# Variants of a minibinder against a Dehalococcoidia monooxygenase

## The target surface

The binder covered a patch of the antibiotic biosynthesis monooxygenase from Dehalococcoidia bacterium where β-strands met a proline-containing loop and a short helical segment. The strands and loop offered mostly nonpolar surface, flanked by polar and charged side chains. All structures and binding outcomes described here were computed by a predictive model, and none was measured in an experiment.

Target sequence: MQSPPSCSRLQDIPCRDGGIAPLARQCRNGRVRFPAPVLYDAPAETTRRRAPMPTVGVVARFTIQADKTDEFARVANEFVVAPSQQEKGCIRYELWQDNEDPTIFAMVEEWESDEDLNAHLANAGSRGGPSLGDYMAGPPDMRRFSKTGG

Starting sequence of the 66-residue minibinder: QSEELLEKLAEEFREEYKDEDESDVEEFIEELKEKVKKGEVLLGDLNLYFQYFGGKLRKKRKEKEQ

The predicted pose of the binder on its target:
Amino acid sequence: MQSPPSCSRLQDIPCRDGGIAPLARQCRNGRVRFPAPVLYDAPAETTRRRAPMPTVGVVARFTIQADKTDEFARVANEFVVAPSQQEKGCIRYELWQDNEDPTIFAMVEEWESDEDLNAHLANAGSRGGPSLGDYMAGPPDMRRFSKTGG
Amino acid sequence: QSEELLEKLAEEFREEYKDEDESDVEEFIEELKEKVKKGEVLLGDLNLYFQYFGGKLRKKRKEKEQ
């Protein structure tokens, strides 16, 4: 959801769309100066404002062969992170490296629903690029998390 | 359900590596089944674990070339 287009700095501001204006899609519509009396009828609950299903967090941890950590990061970012960020429901998909042990990495993810995450997992074999297994020095693990707050 | 998913993935793994040493392939599958039974590996981990095993099989093949 983000690469906002363009409206941030006076000419190209990324919006602080105030999160409240999700209605219109592109950030250039986020400038709202609604008069105080008229709320922002934008959220005409037209949308299902019912409490949406909670998002799903994921942390997947990898131990990588010591001589392949730079290559792993490059390959994973190009062939896994970048494509995953474009998938339906992906809120976050980032690869992180441990500050004390450079062979340990974590993929930190957030998805709008379990369904979106399951679809992502079903597509894992259809991405191009090398298998991440060729870089691993030990077994990985992956856990799903529920967000506990805002 | 959970056993069904594990067996499906194991069969896909066997087919993918059908030309490799069958005892190595089956050893990895049995190791994974034991870990799942003990709660040490969750079903959500299975795809990553099979990728890890694939890497180990490829590494073993390269070592035989020495």
């Amino acid at each position: 959801m983000q690469s906002p287009p363009s409206c941030s700095r006076l000419q190209d501001i990324p919006c602080r769309d105030g999160g409240i204006a999700p209605l219109a899609r592109q950030c250039r519509n986020g400038r709202v100066r609604f008069p105080a009396p008229v709320l922002y009828d934008a959220p005409a609950e037209t949308t299902r404002r019912r409490a949406p299903m909670p998002t799903v967090g994921v942390v997947a941890r990898f131990t990588i062969q010591a001589d392949k950590t730079d290559e792993f990061a490059r390959v994973a970012n190009e062939f896994v992170v970048a494509p995953s960020q474009q998938e339906k429901g992906c809120i976050r998909y980032e690869l992180w490296q441990d500050n004390e042990d450079p062979t340990i990495f974590a993929m930190v993810e957030e998805w709008e629903s379990d369904e979106d995450l399951n679809a992502h997992l079903a597509n894992a074999g259809s991405r191009g690029g090398p298998s991440l297994g060729d870089y691993m020095a030990g077994p990985p693990d992956m856990r799903r998390f529920s967000k506990t707050g805002g | 359900q959970s056993e069904e998913l594990l067996e499906k993935l194991a069969e896909e793994f066997r087919e993918e590596y059908k030309d490799e040493d069958e005892s190595d392939v089956e050893e990895f599958i049995e190791e994974l089944k034991e870990k799942v039974k003990k709660g040490e590996v969750l079903l959500g981990d299975l795809n990553l674990y099979f990728q890890y095993f694939g890497g180990k099989l490829r590494k073993k093949r390269k070592e035989k070339e020495q």

The starting design engaged the target mainly through its third helix. Binder Leu48 lay against target Phe62, Pro140 and Met142, while binder Tyr49 and Tyr52 covered the proline loop. At one end of the interface, binder Leu42 and Asp45 met target Arg143 and Met142, respectively. At the other, binder Arg58 formed a hydrogen bond with target Ser131 and a salt bridge with target Asp134. Each variant was made from, and compared with, the best design up to that point, called the parent sequence.

## The proline loop and the neighboring strands

The Tyr52Met variant underperformed in silico and was set aside. Binder Tyr52 had rested on target Met136, Gly138, Pro139 and Pro140, whereas the variant could not be placed reliably on the target. A flat aromatic ring fits well against proline rings and the exposed backbone at a glycine, and the narrow, flexible methionine probably could not supply that shape.

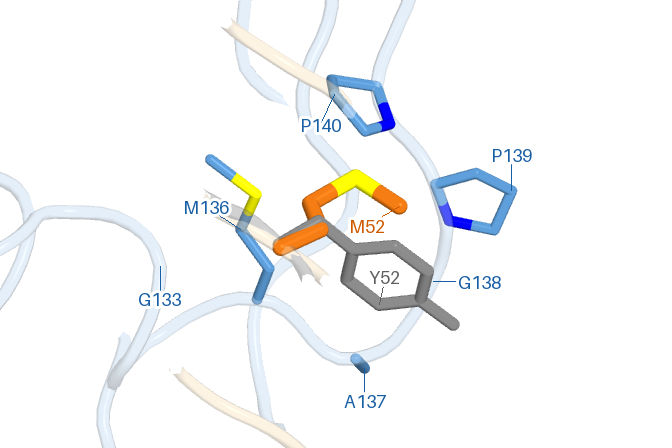
Tyr52Met beside target Met136, Gly138, Pro139 and Pro140, with the old side chain in gray, the new one in orange and target residues in blue. Each close-up shows one of several predicted models, with close polar atoms joined by dashes; the text counts only contacts that most of the models share.

Asp45Ser was predicted to be advantageous and entered the parent sequence. The aspartate, near the start of the third helix, had leaned on target Met142 and hydrogen-bonded to its backbone. Serine kept the bond without the packing, and the binder shifted. A small neutral residue may have been easier to accommodate than a carboxylate, which is costly to remove from water.

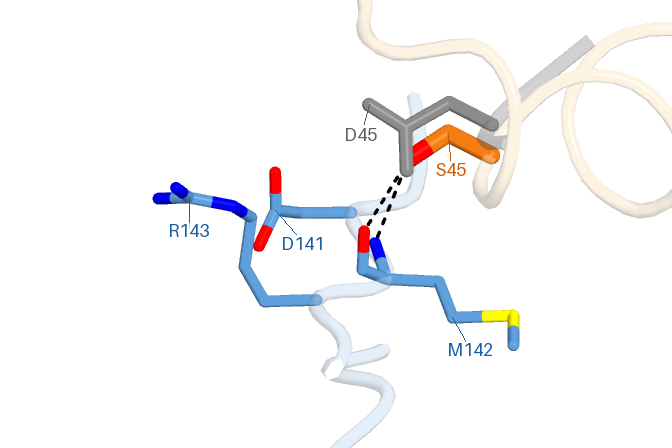
Asp45Ser with target Asp141, Met142 and Arg143.

Gly44Met outperformed the new parent sequence in silico and was carried forward. Glycine had only grazed target Met142, but methionine reached across target Val58, Met142, Arg143 and Arg144. The pose adjusted, and binder Tyr49 gained contact with target Pro140. The long, nonpolar side chain appeared to cover strand surface that glycine had left vacant, and its greater preference for helices may also have helped.

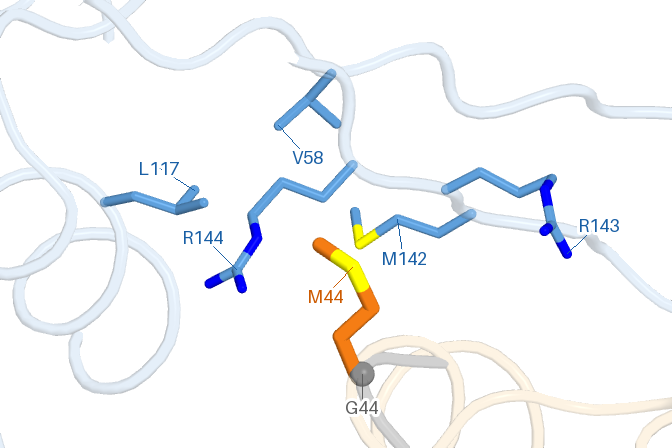
Gly44Met with target Val58, Leu117, Met142, Arg143 and Arg144.

The combination of Leu42Gln, Tyr49Phe and Arg58His was predicted to be damaging and was not kept. In a shifted pose, binder Gln42 still lay against target Arg143, and binder Phe49 against target Pro139 and Pro140. Binder His58, however, scarcely reached target Asp134 and lacked both the salt bridge and the hydrogen bond to target Ser131. Losing these polar links was a plausible cause, although the edits were not separated.

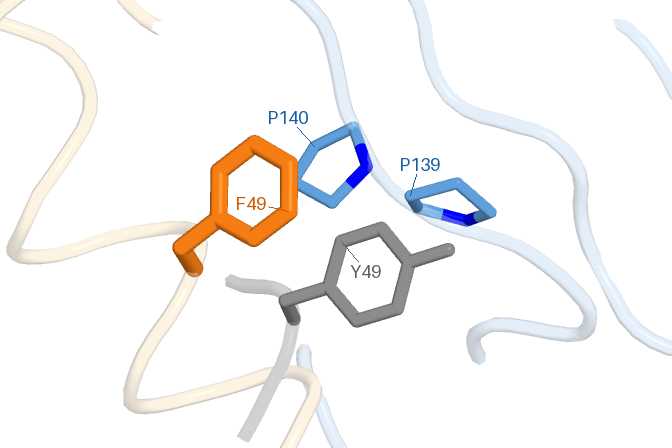
Tyr49Phe with target Pro139 and Pro140.

Leu48Val underperformed in silico, so leucine remained. Valine preserved the contacts with target Phe62 and Pro140 but lost the one with Met142, and the binder moved. Being shorter by one carbon, it probably could not span this hydrophobic patch between the strands and the loop.

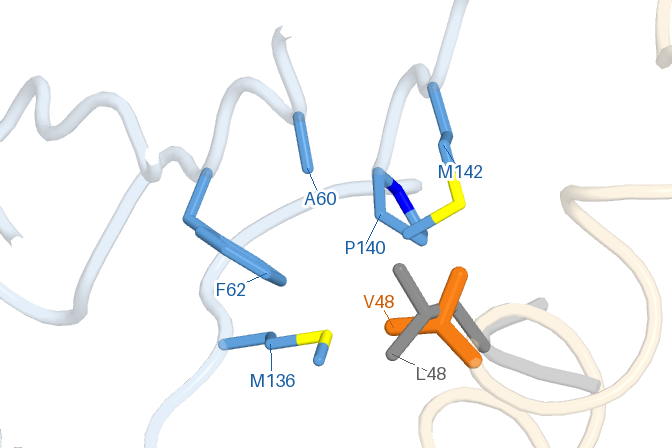
Leu48Val with target Phe62, Met136, Pro140 and Met142.

## The face of the third helix and outlying positions

Gly55Lys was predicted to be severely damaging and was discarded. Binder Gly55 had made glancing contact with target Gly133 and Asp134, and with lysine no dependable complex emerged. The binder helix passed close to the target's helical segment here, which likely left little room for a long, charged side chain.

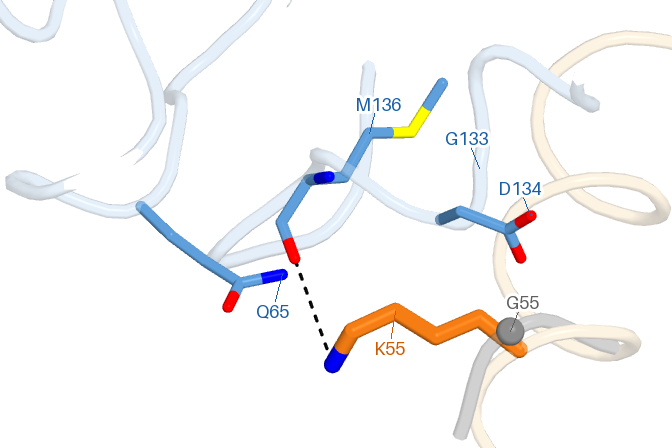
Gly55Lys with target Gln65, Gly133, Asp134 and Met136.

Leu9Gly, in the binder's first helix, was predicted to be tolerated, but offered no gain and was not adopted. Neither residue contacted the target consistently, which fitted the neutral result. Glycine generally destabilizes helices, but no such cost was evident in this comparison.

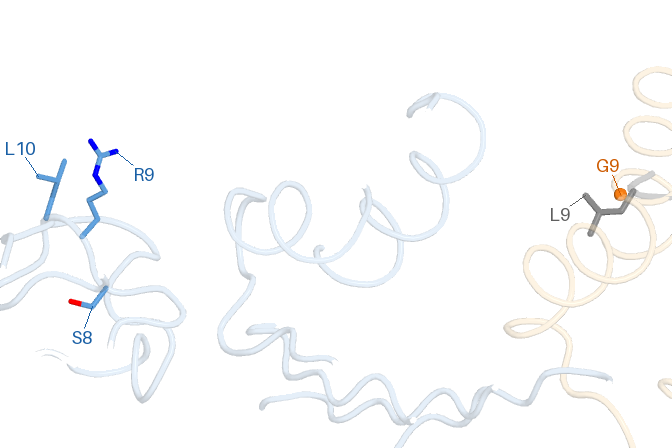
Leu9Gly with target Ser8, Arg9 and Leu10.

A variant carrying Leu9Val, Tyr49Glu and Arg58Val underperformed by a wide margin in silico and was dropped. Its position on the target was uncertain, so only the earlier contacts could be interpreted. Binder Leu9 had lain outside the interface, Tyr49 had covered target Pro139 and Pro140, and binder Arg58 had engaged target Ser131 and Asp134. A carboxylate facing nonpolar prolines, the removal of the arginine, or both could have been responsible.

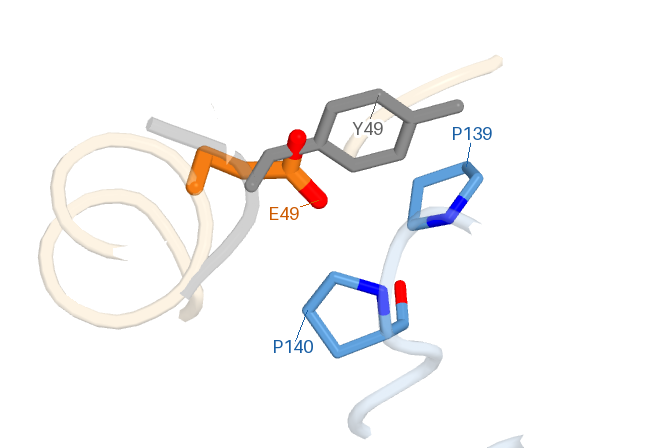
Tyr49Glu with target Pro139 and Pro140.

Lys64Arg, near the binder's C-terminus, left the computed performance about level and was not retained. Although the pose shifted, neither side chain held a persistent contact with the target. The edit exchanged one positive residue for another beyond the interface.

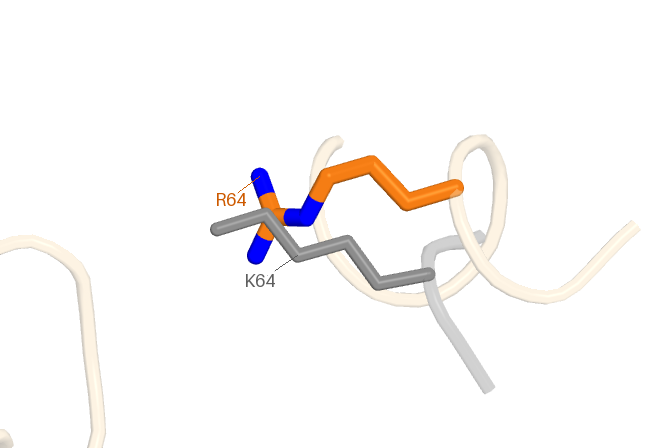
Lys64Arg, with no target residue near enough to be drawn.

With Tyr52Gln, the design underperformed heavily in silico, and tyrosine stayed. The parent's packing along target Met136, Gly138, Pro139 and Pro140 gave way to a complex with no trustworthy arrangement. Methionine had already fallen short at this position, so the two results together suggested that the loop favored a broad ring over a flexible chain, whether polar or nonpolar.

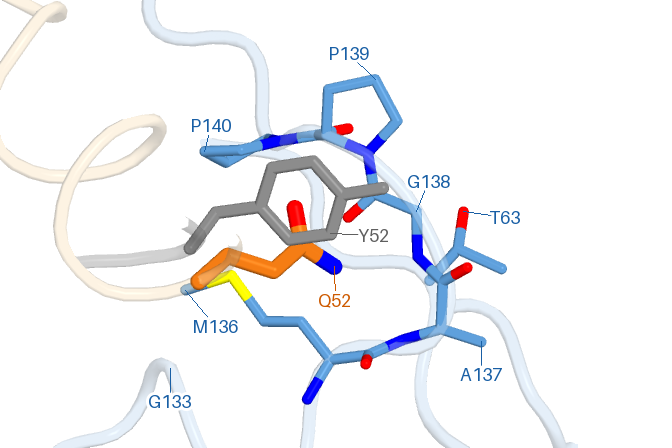
Tyr52Gln with target Met136, Gly138, Pro139 and Pro140.

Lys59Arg was predicted to be tolerated, and the parent sequence was left unchanged. Binder Lys59 had only brushed target Gln65, whereas arginine hydrogen-bonded to the backbone of target Gly133 and Met136. Its guanidinium group is well suited to backbone carbonyls, yet the added bonds brought no clear advantage in this variant.

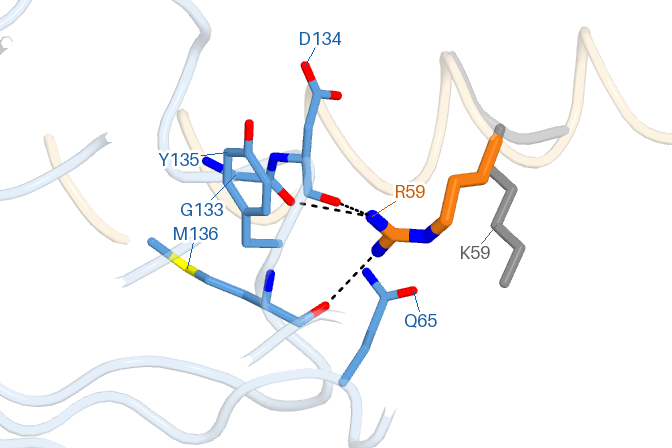
Lys59Arg with target Gln65, Gly133, Asp134 and Met136.

The Leu48His edit was predicted to be highly damaging and was rejected. Leucine had sat among target Phe62, Pro140 and Met142, while the histidine variant lacked a convincing binding mode. Burying a rigid, polar imidazole among these nonpolar side chains would probably have left its nitrogens without hydrogen-bond partners.

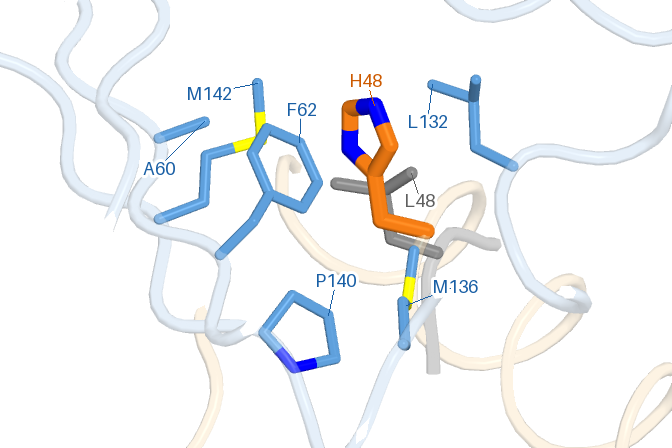
Leu48His with target Phe62, Met136, Pro140 and Met142.

Tyr49Trp outperformed in silico, and this variant became the parent sequence. Like tyrosine, tryptophan lay on target Pro139 and Pro140, and its larger ring may have covered them more fully. The pose shifted as well, with binder Ser45 trading its hydrogen bond to the backbone of target Met142 for packing against that residue. That bond therefore appeared dispensable in the new arrangement.

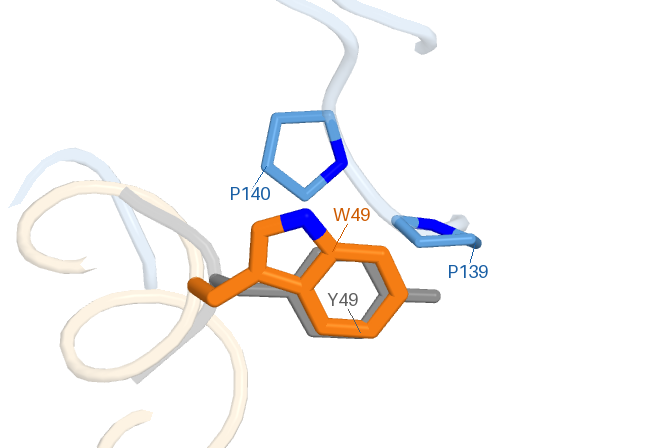
Tyr49Trp with target Pro139 and Pro140.

Asp19Glu made no appreciable difference in silico and was not carried forward. The edit lengthened an acidic side chain in a binder loop while preserving its charge, and neither form had a lasting contact with the target.

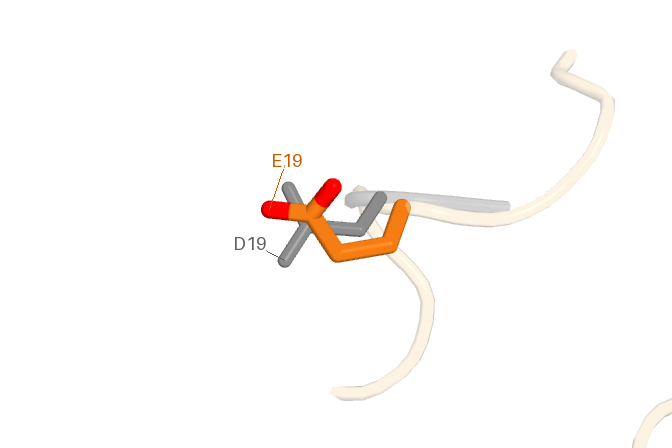
Asp19Glu, with no target residue near enough to be drawn.

## The polar margins and the nonpolar center

Together, Gln1Asn, Tyr17Asn and Lys59Arg were predicted to be advantageous, and all three joined the parent sequence. Binder positions 1 and 17 had no regular contact with the target before or after. Binder Lys59 had none in this parent either, but Arg59 again hydrogen-bonded to the backbone of target Gly133 and Met136. Those bonds were the visible change at the interface, but Lys59Arg alone had been neutral in an earlier parent, so the gain could not be assigned to any one edit.

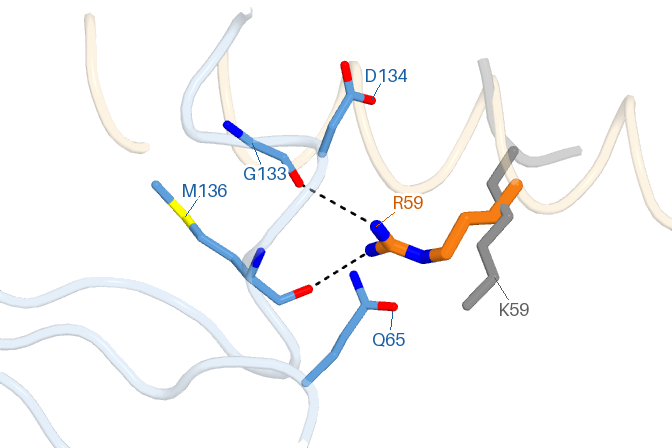
Lys59Arg with target Gln65, Gly133, Asp134 and Met136.

Gly55Tyr underperformed sharply in silico, and glycine was kept. Where glycine had skimmed target Gly133 and Asp134, tyrosine pressed against target Gln65 and hydrogen-bonded to it. Elsewhere, binder Met44 lost contact with target Arg143, and binder Arg58 and Arg59 lost their hydrogen bonds to target Ser131 and Gly133, respectively. As with lysine at this position, the added bulk probably kept the helix from seating closely, at a cost greater than the local gain.

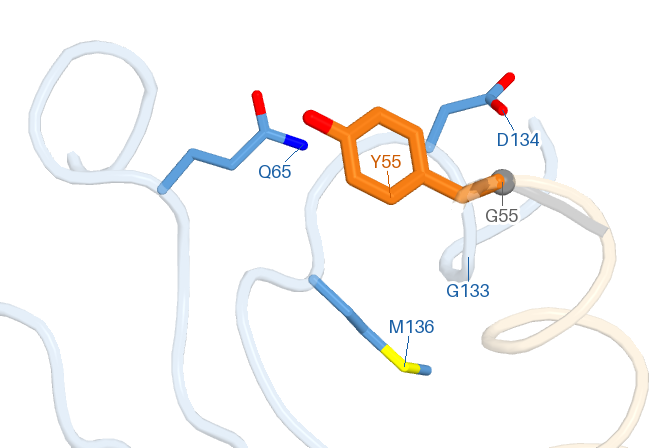
Gly55Tyr with target Gln65, Gly133, Asp134 and Met136.

Ser45Arg was predicted to be strongly damaging and was not adopted. Arginine retained serine's contact with target Met142, added a hydrogen bond to its backbone and formed a salt bridge with target Asp141. It also brought a positive charge close to target Arg143. Binder Leu42 came away from that target arginine, and binder Met44 from target Val58 and Leu121. Repulsion and disturbed packing likely outweighed the new bonds, consistent with serine having also fared better than aspartate here.

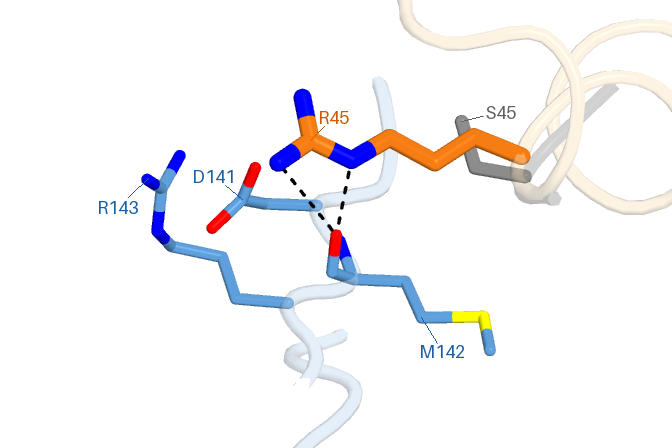
Ser45Arg with target Asp141, Met142 and Arg143.

The Gln51Phe variant underperformed the parent sequence in silico and was set aside. Binder Gln51 had hydrogen-bonded to the backbone of target Leu132. Phenylalanine could not form that bond and, in a shifted pose, made only marginal contact with target Met1, Ser131 and Gly133. A specific polar interaction seemed to have been exchanged for very little packing.

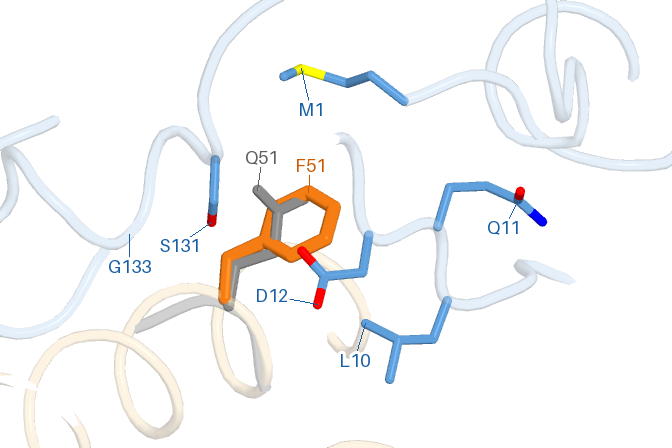
Gln51Phe with target Met1, Ser131 and Gly133.

Leu48Ile was predicted to be tolerated but did not displace the parent sequence. Isoleucine kept contact with target Phe62 and Pro140, gained Leu132 and Met136, and gave up Met142, while binder Met44 lost target Arg143. These changes apparently balanced out. Valine had also lost target Met142 but gained nothing in return, which suggested that sufficient nonpolar bulk mattered more than that particular contact.

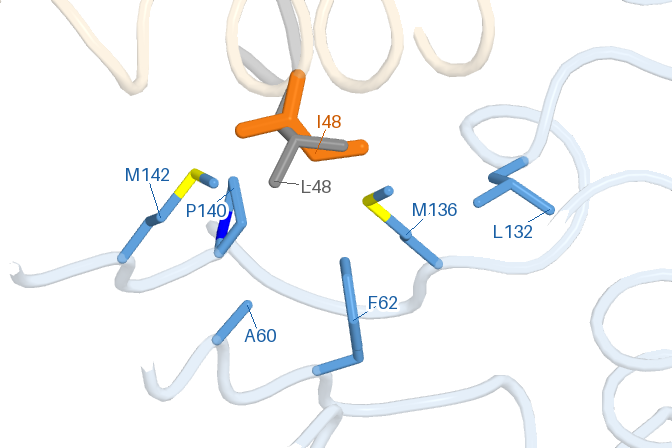
Leu48Ile with target Phe62, Leu132, Met136, Pro140 and Met142.

## The whole interface

The best design carried Gln1Asn, Tyr17Asn, Gly44Met, Asp45Ser, Tyr49Trp and Lys59Arg. It far outperformed the starting design in silico, and its interface was predicted with confidence.

Final sequence: NSEELLEKLAEEFREENKDEDESDVEEFIEELKEKVKKGEVLLMSLNLWFQYFGGKLRRKRKEKEQ

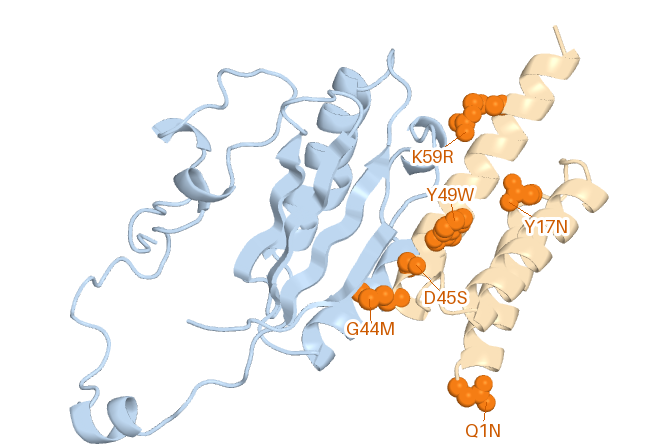
The final complex, with the target in pale blue, the binder in pale orange and the side chains that differ from the start as orange spheres.

The predictions favored a closely seated helix with a nonpolar and aromatic face. On the strand side, this meant methionine at binder position 44, reaching target Val58, Leu121 and Met142 through Arg144, and leucine or isoleucine at position 48 against target Phe62 and Pro140. Over the target's proline loop, it meant broad rings, with tryptophan at binder position 49 and tyrosine at 52.

Around that center, the favored design kept binder Leu42 against target Arg143 and offered polar side chains to the target's helical segment. Binder Gln51 bonded to the backbone of target Leu132, binder Arg58 to target Ser131 and Asp134, and binder Arg59 to the backbone of target Gly133 and Met136. Of these four positions, only 51 was shown to matter by a single edit.

The predictions argued against shortening binder residue 48 or making it polar, removing the ring at 52, placing a charge at 45 instead of serine, or adding bulk at 55 instead of glycine. At the last two positions, even side chains that made new bonds were disfavored, as contacts were lost elsewhere along the interface.